# Mutations in a minibinder against a Jatrophihabitans immunity protein

The starting design is a 94-residue minibinder that sits against a contact-dependent growth inhibition system immunity protein from an unclassified Jatrophihabitans. All structures and binding effects described here are computed, not measured.

Target sequence: MKDFKALENLLAGYLHEDWRDEYESAWSAIRDFALSEPTHAPALGAEVHDLLERFSDEDDAVVAQFLTSDLGLGYAAEADGWGSYREWLLAVADQVDELLRGQPPEPPDRPRSGSAQV

Starting binder sequence: DEKRRAVLRAIKRRARQSPFPGGREVDEEEVRRQIEREAREILERYFGEGFKSVEVIDLKKFRDENGIVDMIIARIKVEVNGKERRAAVSKYRQ

The binder engages the target with its first helix and three strands. From the helix, R5, L8, R9 and K12 gather around target E22, while R16 reaches target Y14, S36 and E37. Strands 1 and 2 lie mainly against target K5, E8 and N9. Strand 3 runs past target A12, H16, D18 and D21, and its Y92 hydrogen-bonds to target E37 and H40. Each candidate is made from the parent sequence, the best design up to that point, and all mutations are in the binder.

Candidate 1. The modeled complex suggests that R85K tightens binding relative to the parent sequence. On strand 3, the arginine lies against target D18 and D21 and forms a salt bridge with D21, and the lysine does the same. Either positive side chain suits this acidic loop, so the contacts do not explain the gain. R85K is carried forward.

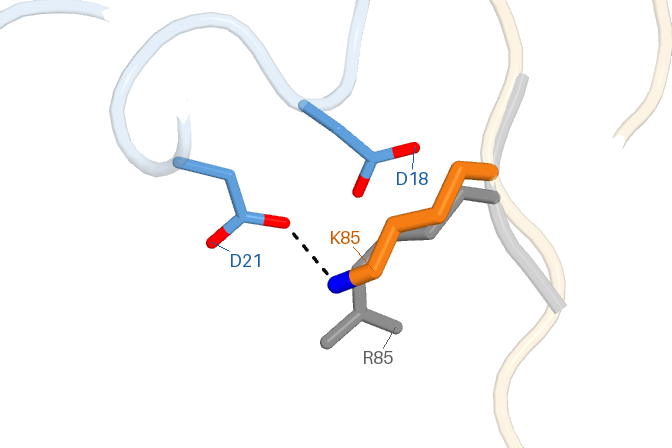
R85K beside target D18 and D21, with the old side chain in gray, the new one in orange and target residues in blue. Throughout, dashed lines are the polar contacts of just the one model drawn; a bond that most other predictions lack is treated as absent in the text.

Candidate 2. The K12Y variant is predicted to be a much weaker binder than the parent sequence. The helix 1 lysine forms a salt bridge with target E22 and hydrogen-bonds to target Y23 and the G13 backbone. Tyrosine rests against target G13 and Y14 and hydrogen-bonds to Y14, but makes none of the lysine's polar contacts. The site probably needs a charged amine, which a neutral ring cannot replace. K12 stays.

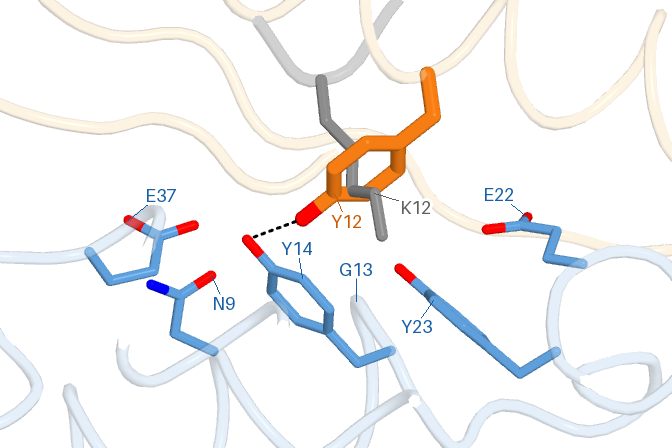
K12Y with target G13, Y14, E22 and Y23.

Candidate 3. A88Y is expected to come out about level with the parent sequence. The strand 3 alanine touches target A12 and shares a backbone hydrogen bond with it. With tyrosine the binder sits differently: the residue contacts target G13 and H16, and its backbone bonds to target E22. Binder R5 gains contacts with target R20 and Y23, while binder F62 and I73 lose theirs with target D3 and E8. These exchanges may cancel, and the mutation is not kept.

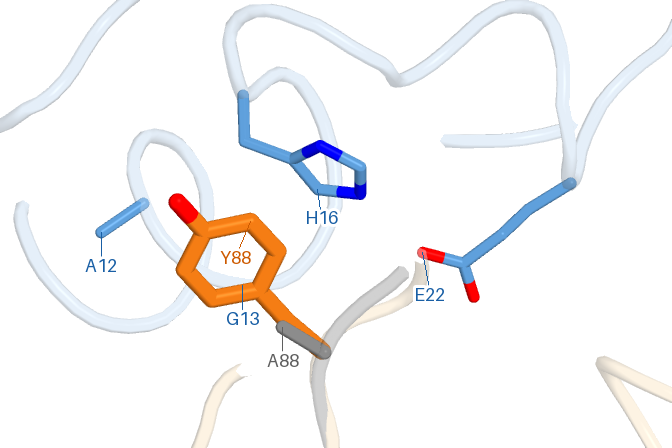
A88Y with target A12, G13, H16 and E22, the old binder overlaid on the new pose.

Candidate 4. Modeling suggests that R5K leaves binding essentially unchanged. The helix 1 arginine lies against target E22 and forms a salt bridge with target E24, whereas the shorter lysine only grazes target D21 and E22. The bridge to E24 therefore appears dispensable, as exposed ion pairs often are. The parent sequence keeps R5.

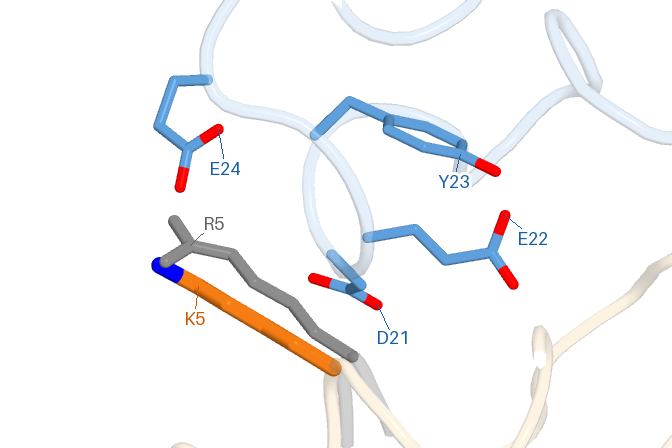
R5K near target D21, E22, Y23 and E24.

Candidate 5. Set against the parent sequence, R16Q is predicted to be a roughly equivalent binder. The helix 1 arginine hydrogen-bonds to the backbone of target S36 and pairs with target E37. Glutamine keeps the backbone bond and replaces the salt bridge with a hydrogen bond, while binder R13 gains a salt bridge to target D32. A neutral hydrogen-bond donor seems sufficient here, but with no gain it is not adopted.

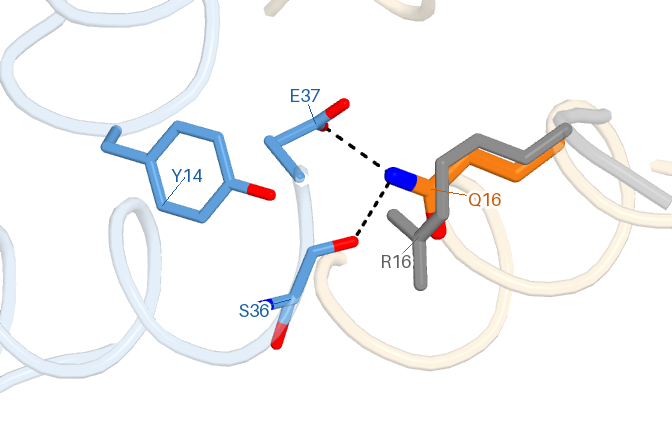
R16Q with target Y14, S36 and E37.

Candidate 6. If tested, D1E should finish about even with the parent sequence. The N-terminal aspartate only brushes target D21, and glutamate makes no lasting contact. Binder R16 picks up a hydrogen bond to target Y14, but a conservative swap at the fringe of the interface seems to matter little. D1 is retained.

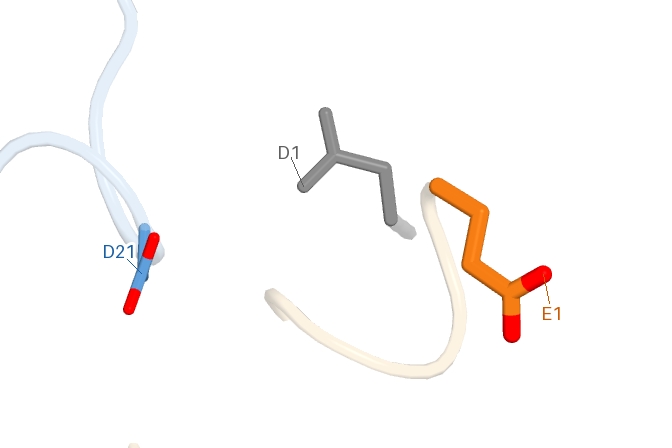
D1E near target D21.

Candidate 7. The modeled complex suggests that L8K, R9K and R16I together loosen binding greatly. All three lie on helix 1. Lysine at position 8 keeps the leucine's contact with target E22 and adds a salt bridge to it. Lysine at position 9 still pairs with target D32 but loses the arginine's contacts with target Y23 and the E22 backbone. Isoleucine at position 16 cannot hydrogen-bond through its side chain and gives up the bonds to target S36 and E37. The lost polar contacts plausibly outweigh the new bridge, although no single mutation can be blamed. None is kept.

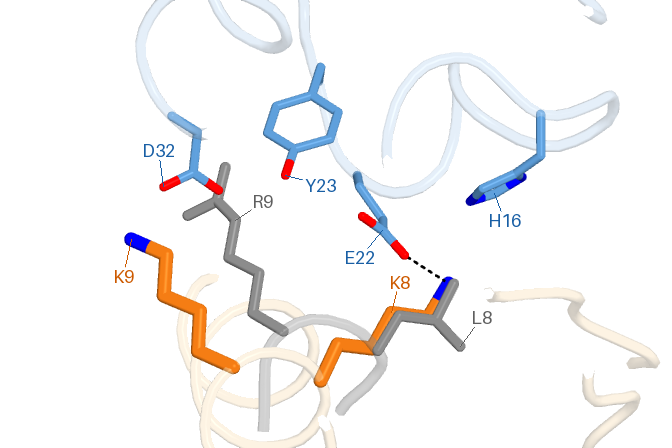
L8K and R9K with target H16, E22, Y23 and D32.

Candidate 8. The K12L variant is computed to bind far more weakly than the parent sequence. Leucine makes only glancing contact with target G13 and Y14, and the lysine's salt bridge to target E22 and its hydrogen bonds disappear. Together with K12Y, this suggests that the site rewards a long, positively charged donor over nonpolar bulk. K12 again stays.

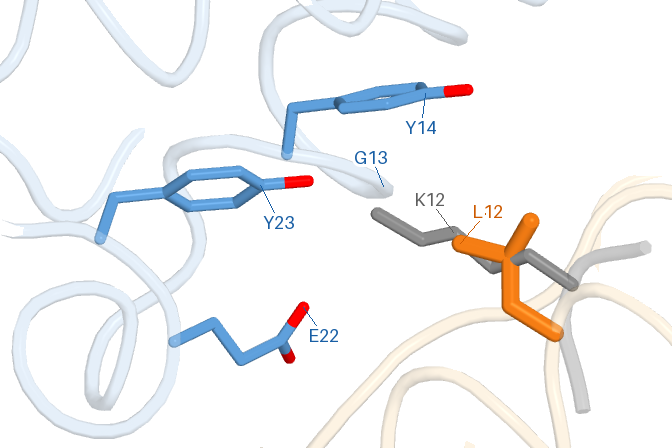
K12L with target G13, Y14, E22 and Y23.

Candidate 9. L8N is expected to fall behind the parent sequence. Both leucine and asparagine touch target E22, but in the variant the neighboring binder R9 loses its hydrogen bond to the E22 backbone. Asparagine offers less nonpolar surface and is a poorer helix former, so it may seat helix 1 less well. The mutation is discarded.

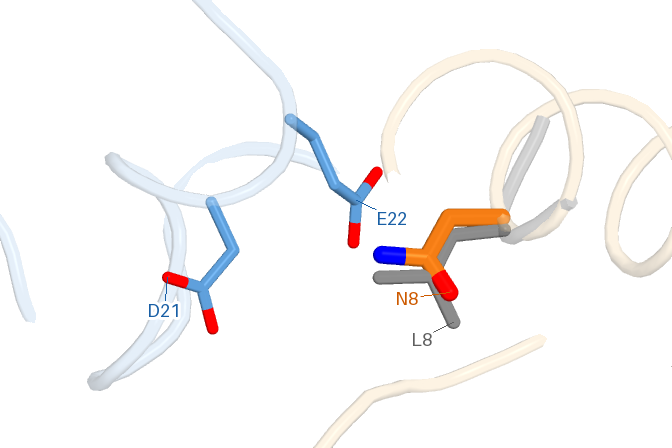
L8N with target D21 and E22, the old binder overlaid on the new pose.

Candidate 10. According to the model, R16Y loosens binding sharply. The arginine's bonds to target S36 and E37 are lost, and tyrosine finds no stable contact in their place. Since glutamine is tolerated, charge alone is unlikely to be the reason. More probably, a flexible side chain can bring a donor to these partners and a rigid ring cannot. R16 is retained.

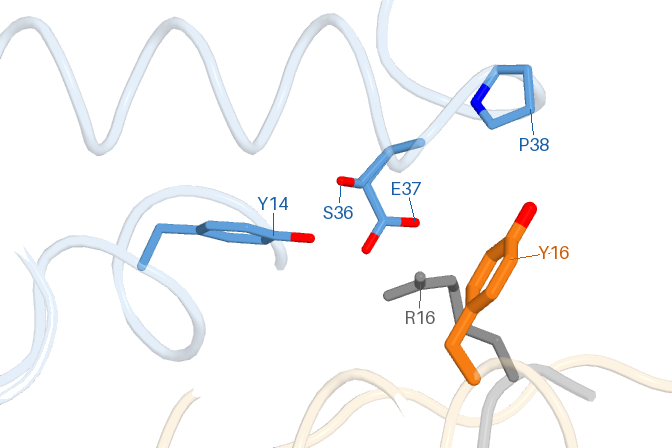
R16Y near target Y14, S36, E37 and P38.

Candidate 11. The R9S variant is predicted to bind about as well as the parent sequence. The arginine bonds to the backbone of target E22, lies against target Y23 and pairs with target D32, whereas serine scarcely reaches E22. Binder S90 also loses its hydrogen bond to target N9, while binder R16 gains one to target Y14. R9 apparently contributes less than its contacts imply, which also makes its backbone bond an unlikely sole explanation for L8N. The parent sequence is unchanged.

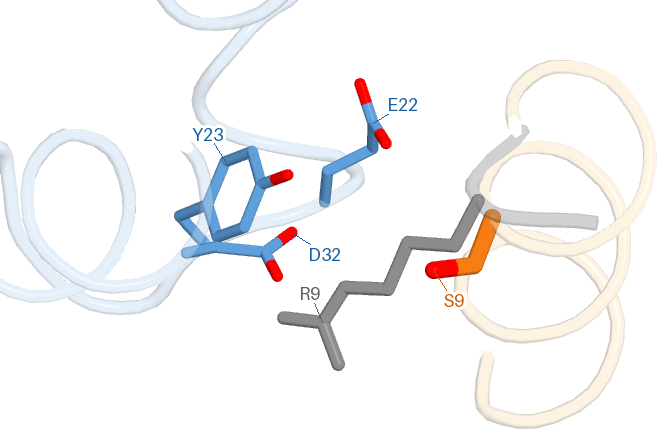
R9S near target E22, Y23 and D32.

Candidate 12. If tested, A88G should come out far ahead of the parent sequence. The binder shifts, and position 88 trades its contact and backbone bond with target A12 for backbone hydrogen bonds to target H16 and E22. Binder R5 gains contacts with target R20, Y23 and E24, while binder R75 leaves target E8 and pairs with target E17 and D18. Removing the methyl group may let strand 3 settle closer to the target. Tyrosine gives a similar shift without the benefit, perhaps because of its bulk. A88G is carried forward.

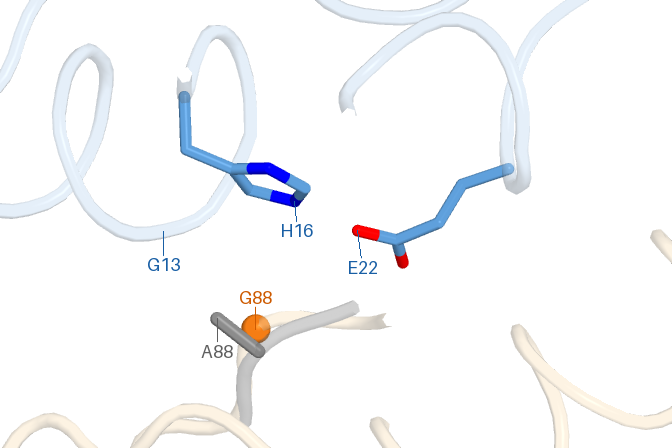
A88G with target G13, H16 and E22, the old binder overlaid on the new pose.

Candidate 13. The modeled complex suggests that F62R, R75K and A87R, made together, weaken binding. On strand 1, arginine at position 62 still touches target K5 and adds a salt bridge to target E8. On strand 3, arginine at position 87 pairs with target D21 and E22, where alanine simply rests against E22. On strand 2, lysine at position 75 loses the arginine's hold on target H16, E17 and D18, and binder K12 also loses its bond to the target G13 backbone. The new salt bridges seem not to repay these losses, though the effects cannot be separated. The set is dropped.

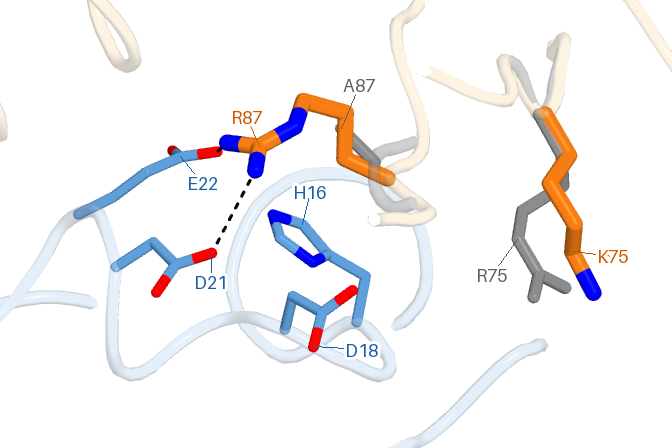
A87R and R75K with target H16, D18, D21 and E22, the old binder overlaid on the new pose.

Candidate 14. The variant combining R4L, F62V and G88A is predicted to be a stronger binder than the parent sequence. Position 4, on helix 1, has no persistent target contact with either side chain. Valine at position 62 keeps the phenylalanine's contact with target K5 but not with E8. The restored alanine at position 88 stays in the shifted arrangement, touching target G13 and H16 and keeping the backbone bond to E22, so that arrangement does not require glycine. Binder K60 and S90 gain hydrogen bonds to the target D70 backbone and target N9, respectively. The gain cannot be assigned to one mutation, and all three are carried forward.

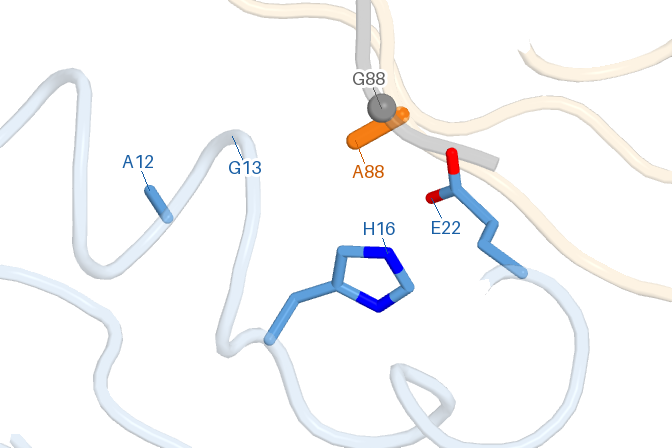
G88A with target A12, G13, H16 and E22.

Candidate 15. A87K is expected to trail the parent sequence. The lysine keeps the alanine's contact with target E22 and adds a salt bridge to it, but binder K85 loses its bridge to target D21. Another positive charge may compete with K85 and with binder K12, which already pairs with E22. This agrees with the outcome of the set containing A87R. A87 stays.

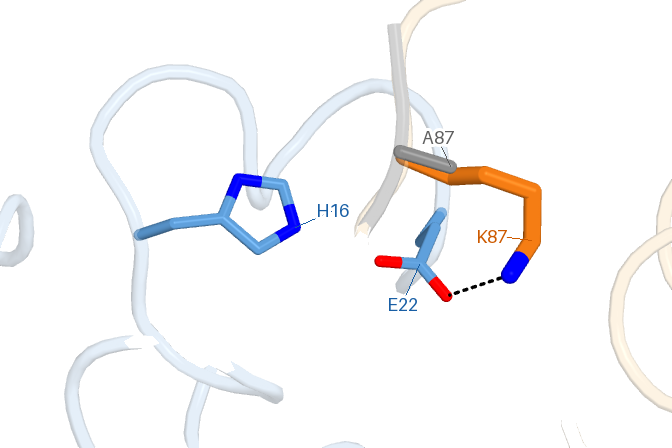
A87K with target H16 and E22.

Candidate 16. Modeling suggests that A88Y, made in the current parent sequence, loosens binding substantially. Like alanine, tyrosine touches target G13 and H16 and bonds through its backbone to target E22. However, binder K60 and I73 lose packing against target E8, and binder R75 loses contact with target H16. The ring may push the sheet away from the target. Its neutral result in candidate 3 is measured against a parent that has not yet shifted, which may mask that cost. A88 is retained.

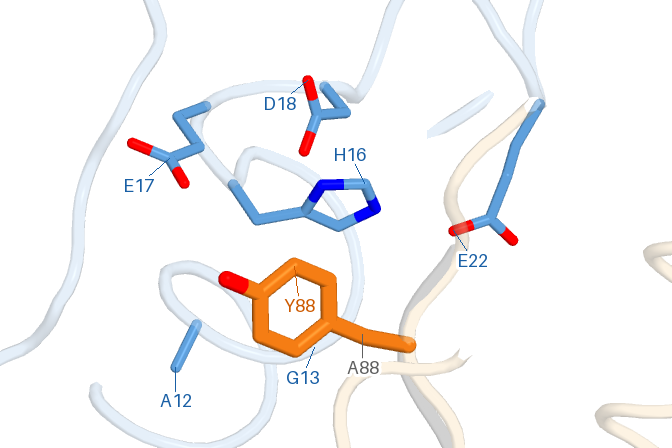
A88Y with target A12, G13, H16, E17, D18 and E22.

Candidate 17. The R86M variant is predicted to be about as strong a binder as the parent sequence. On strand 3, both side chains lie against target D18, and the backbone hydrogen bond to target D21 persists. This position seems to act through its main chain and side-chain packing, with little need for charge. The mutation is not adopted.

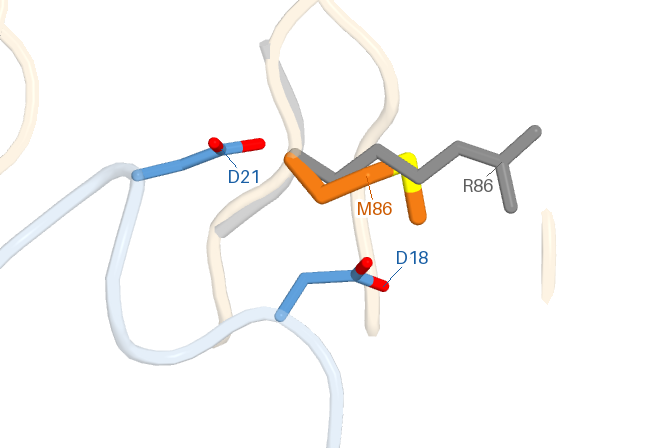
R86M with target D18 and D21.

Candidate 18. E84V should, by prediction, come out level with the parent sequence. Glutamate and valine alike make only marginal contact with target D21. This strand 3 position is probably too peripheral for the removal of a negative charge to help. E84 stays.

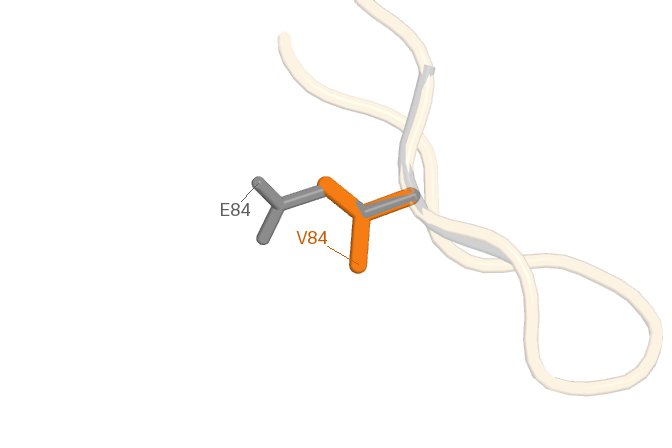
E84V, with no target residue close enough to be drawn.

The best design overall is candidate 14, which has a confidently modeled interface and is predicted to bind far better than the starting design. Because position 88 returns to alanine, it differs from the start only by R4L, F62V and R85K.

Final binder sequence: DEKLRAVLRAIKRRARQSPFPGGREVDEEEVRRQIEREAREILERYFGEGFKSVEVIDLKKVRDENGIVDMIIARIKVEVNGKEKRAAVSKYRQ

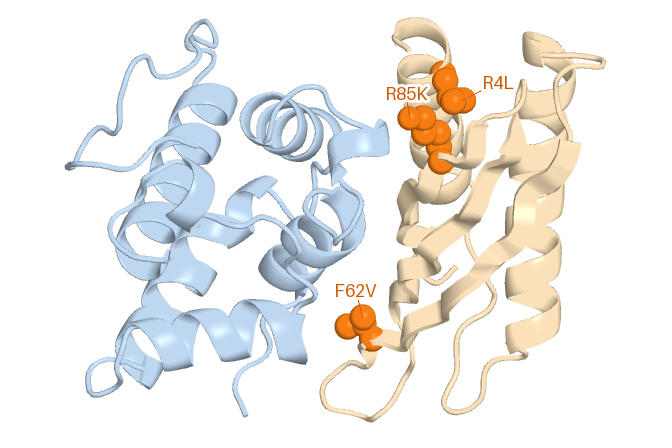
The final complex, with the target in pale blue, the binder in pale orange and side chains that differ from the start as orange spheres.

The predictions favor a binder that meets this acidic surface with well-placed positive charges and hydrogen-bond donors. On helix 1, they favor lysine at position 12, reaching target E22 and the G13 backbone, a flexible donor such as arginine or glutamine at position 16 for target S36 and E37, and leucine over asparagine at position 8. On strand 3, they favor lysine at position 85 against target D21 and small residues at positions 87 and 88, with the binder backbone bonding to target D21 and E22. Binder K60, V62, D70, M71, I73, R75, S90 and Y92 complete the modeled interface, though none is tested alone. Binder positions 1, 5, 9, 84 and 86 tolerate the substitutions tried. The predictions disfavor leucine or tyrosine at position 12, tyrosine at position 16, a bulky ring at position 88 in the final arrangement, and extra positive charge at position 87, even where it adds a salt bridge.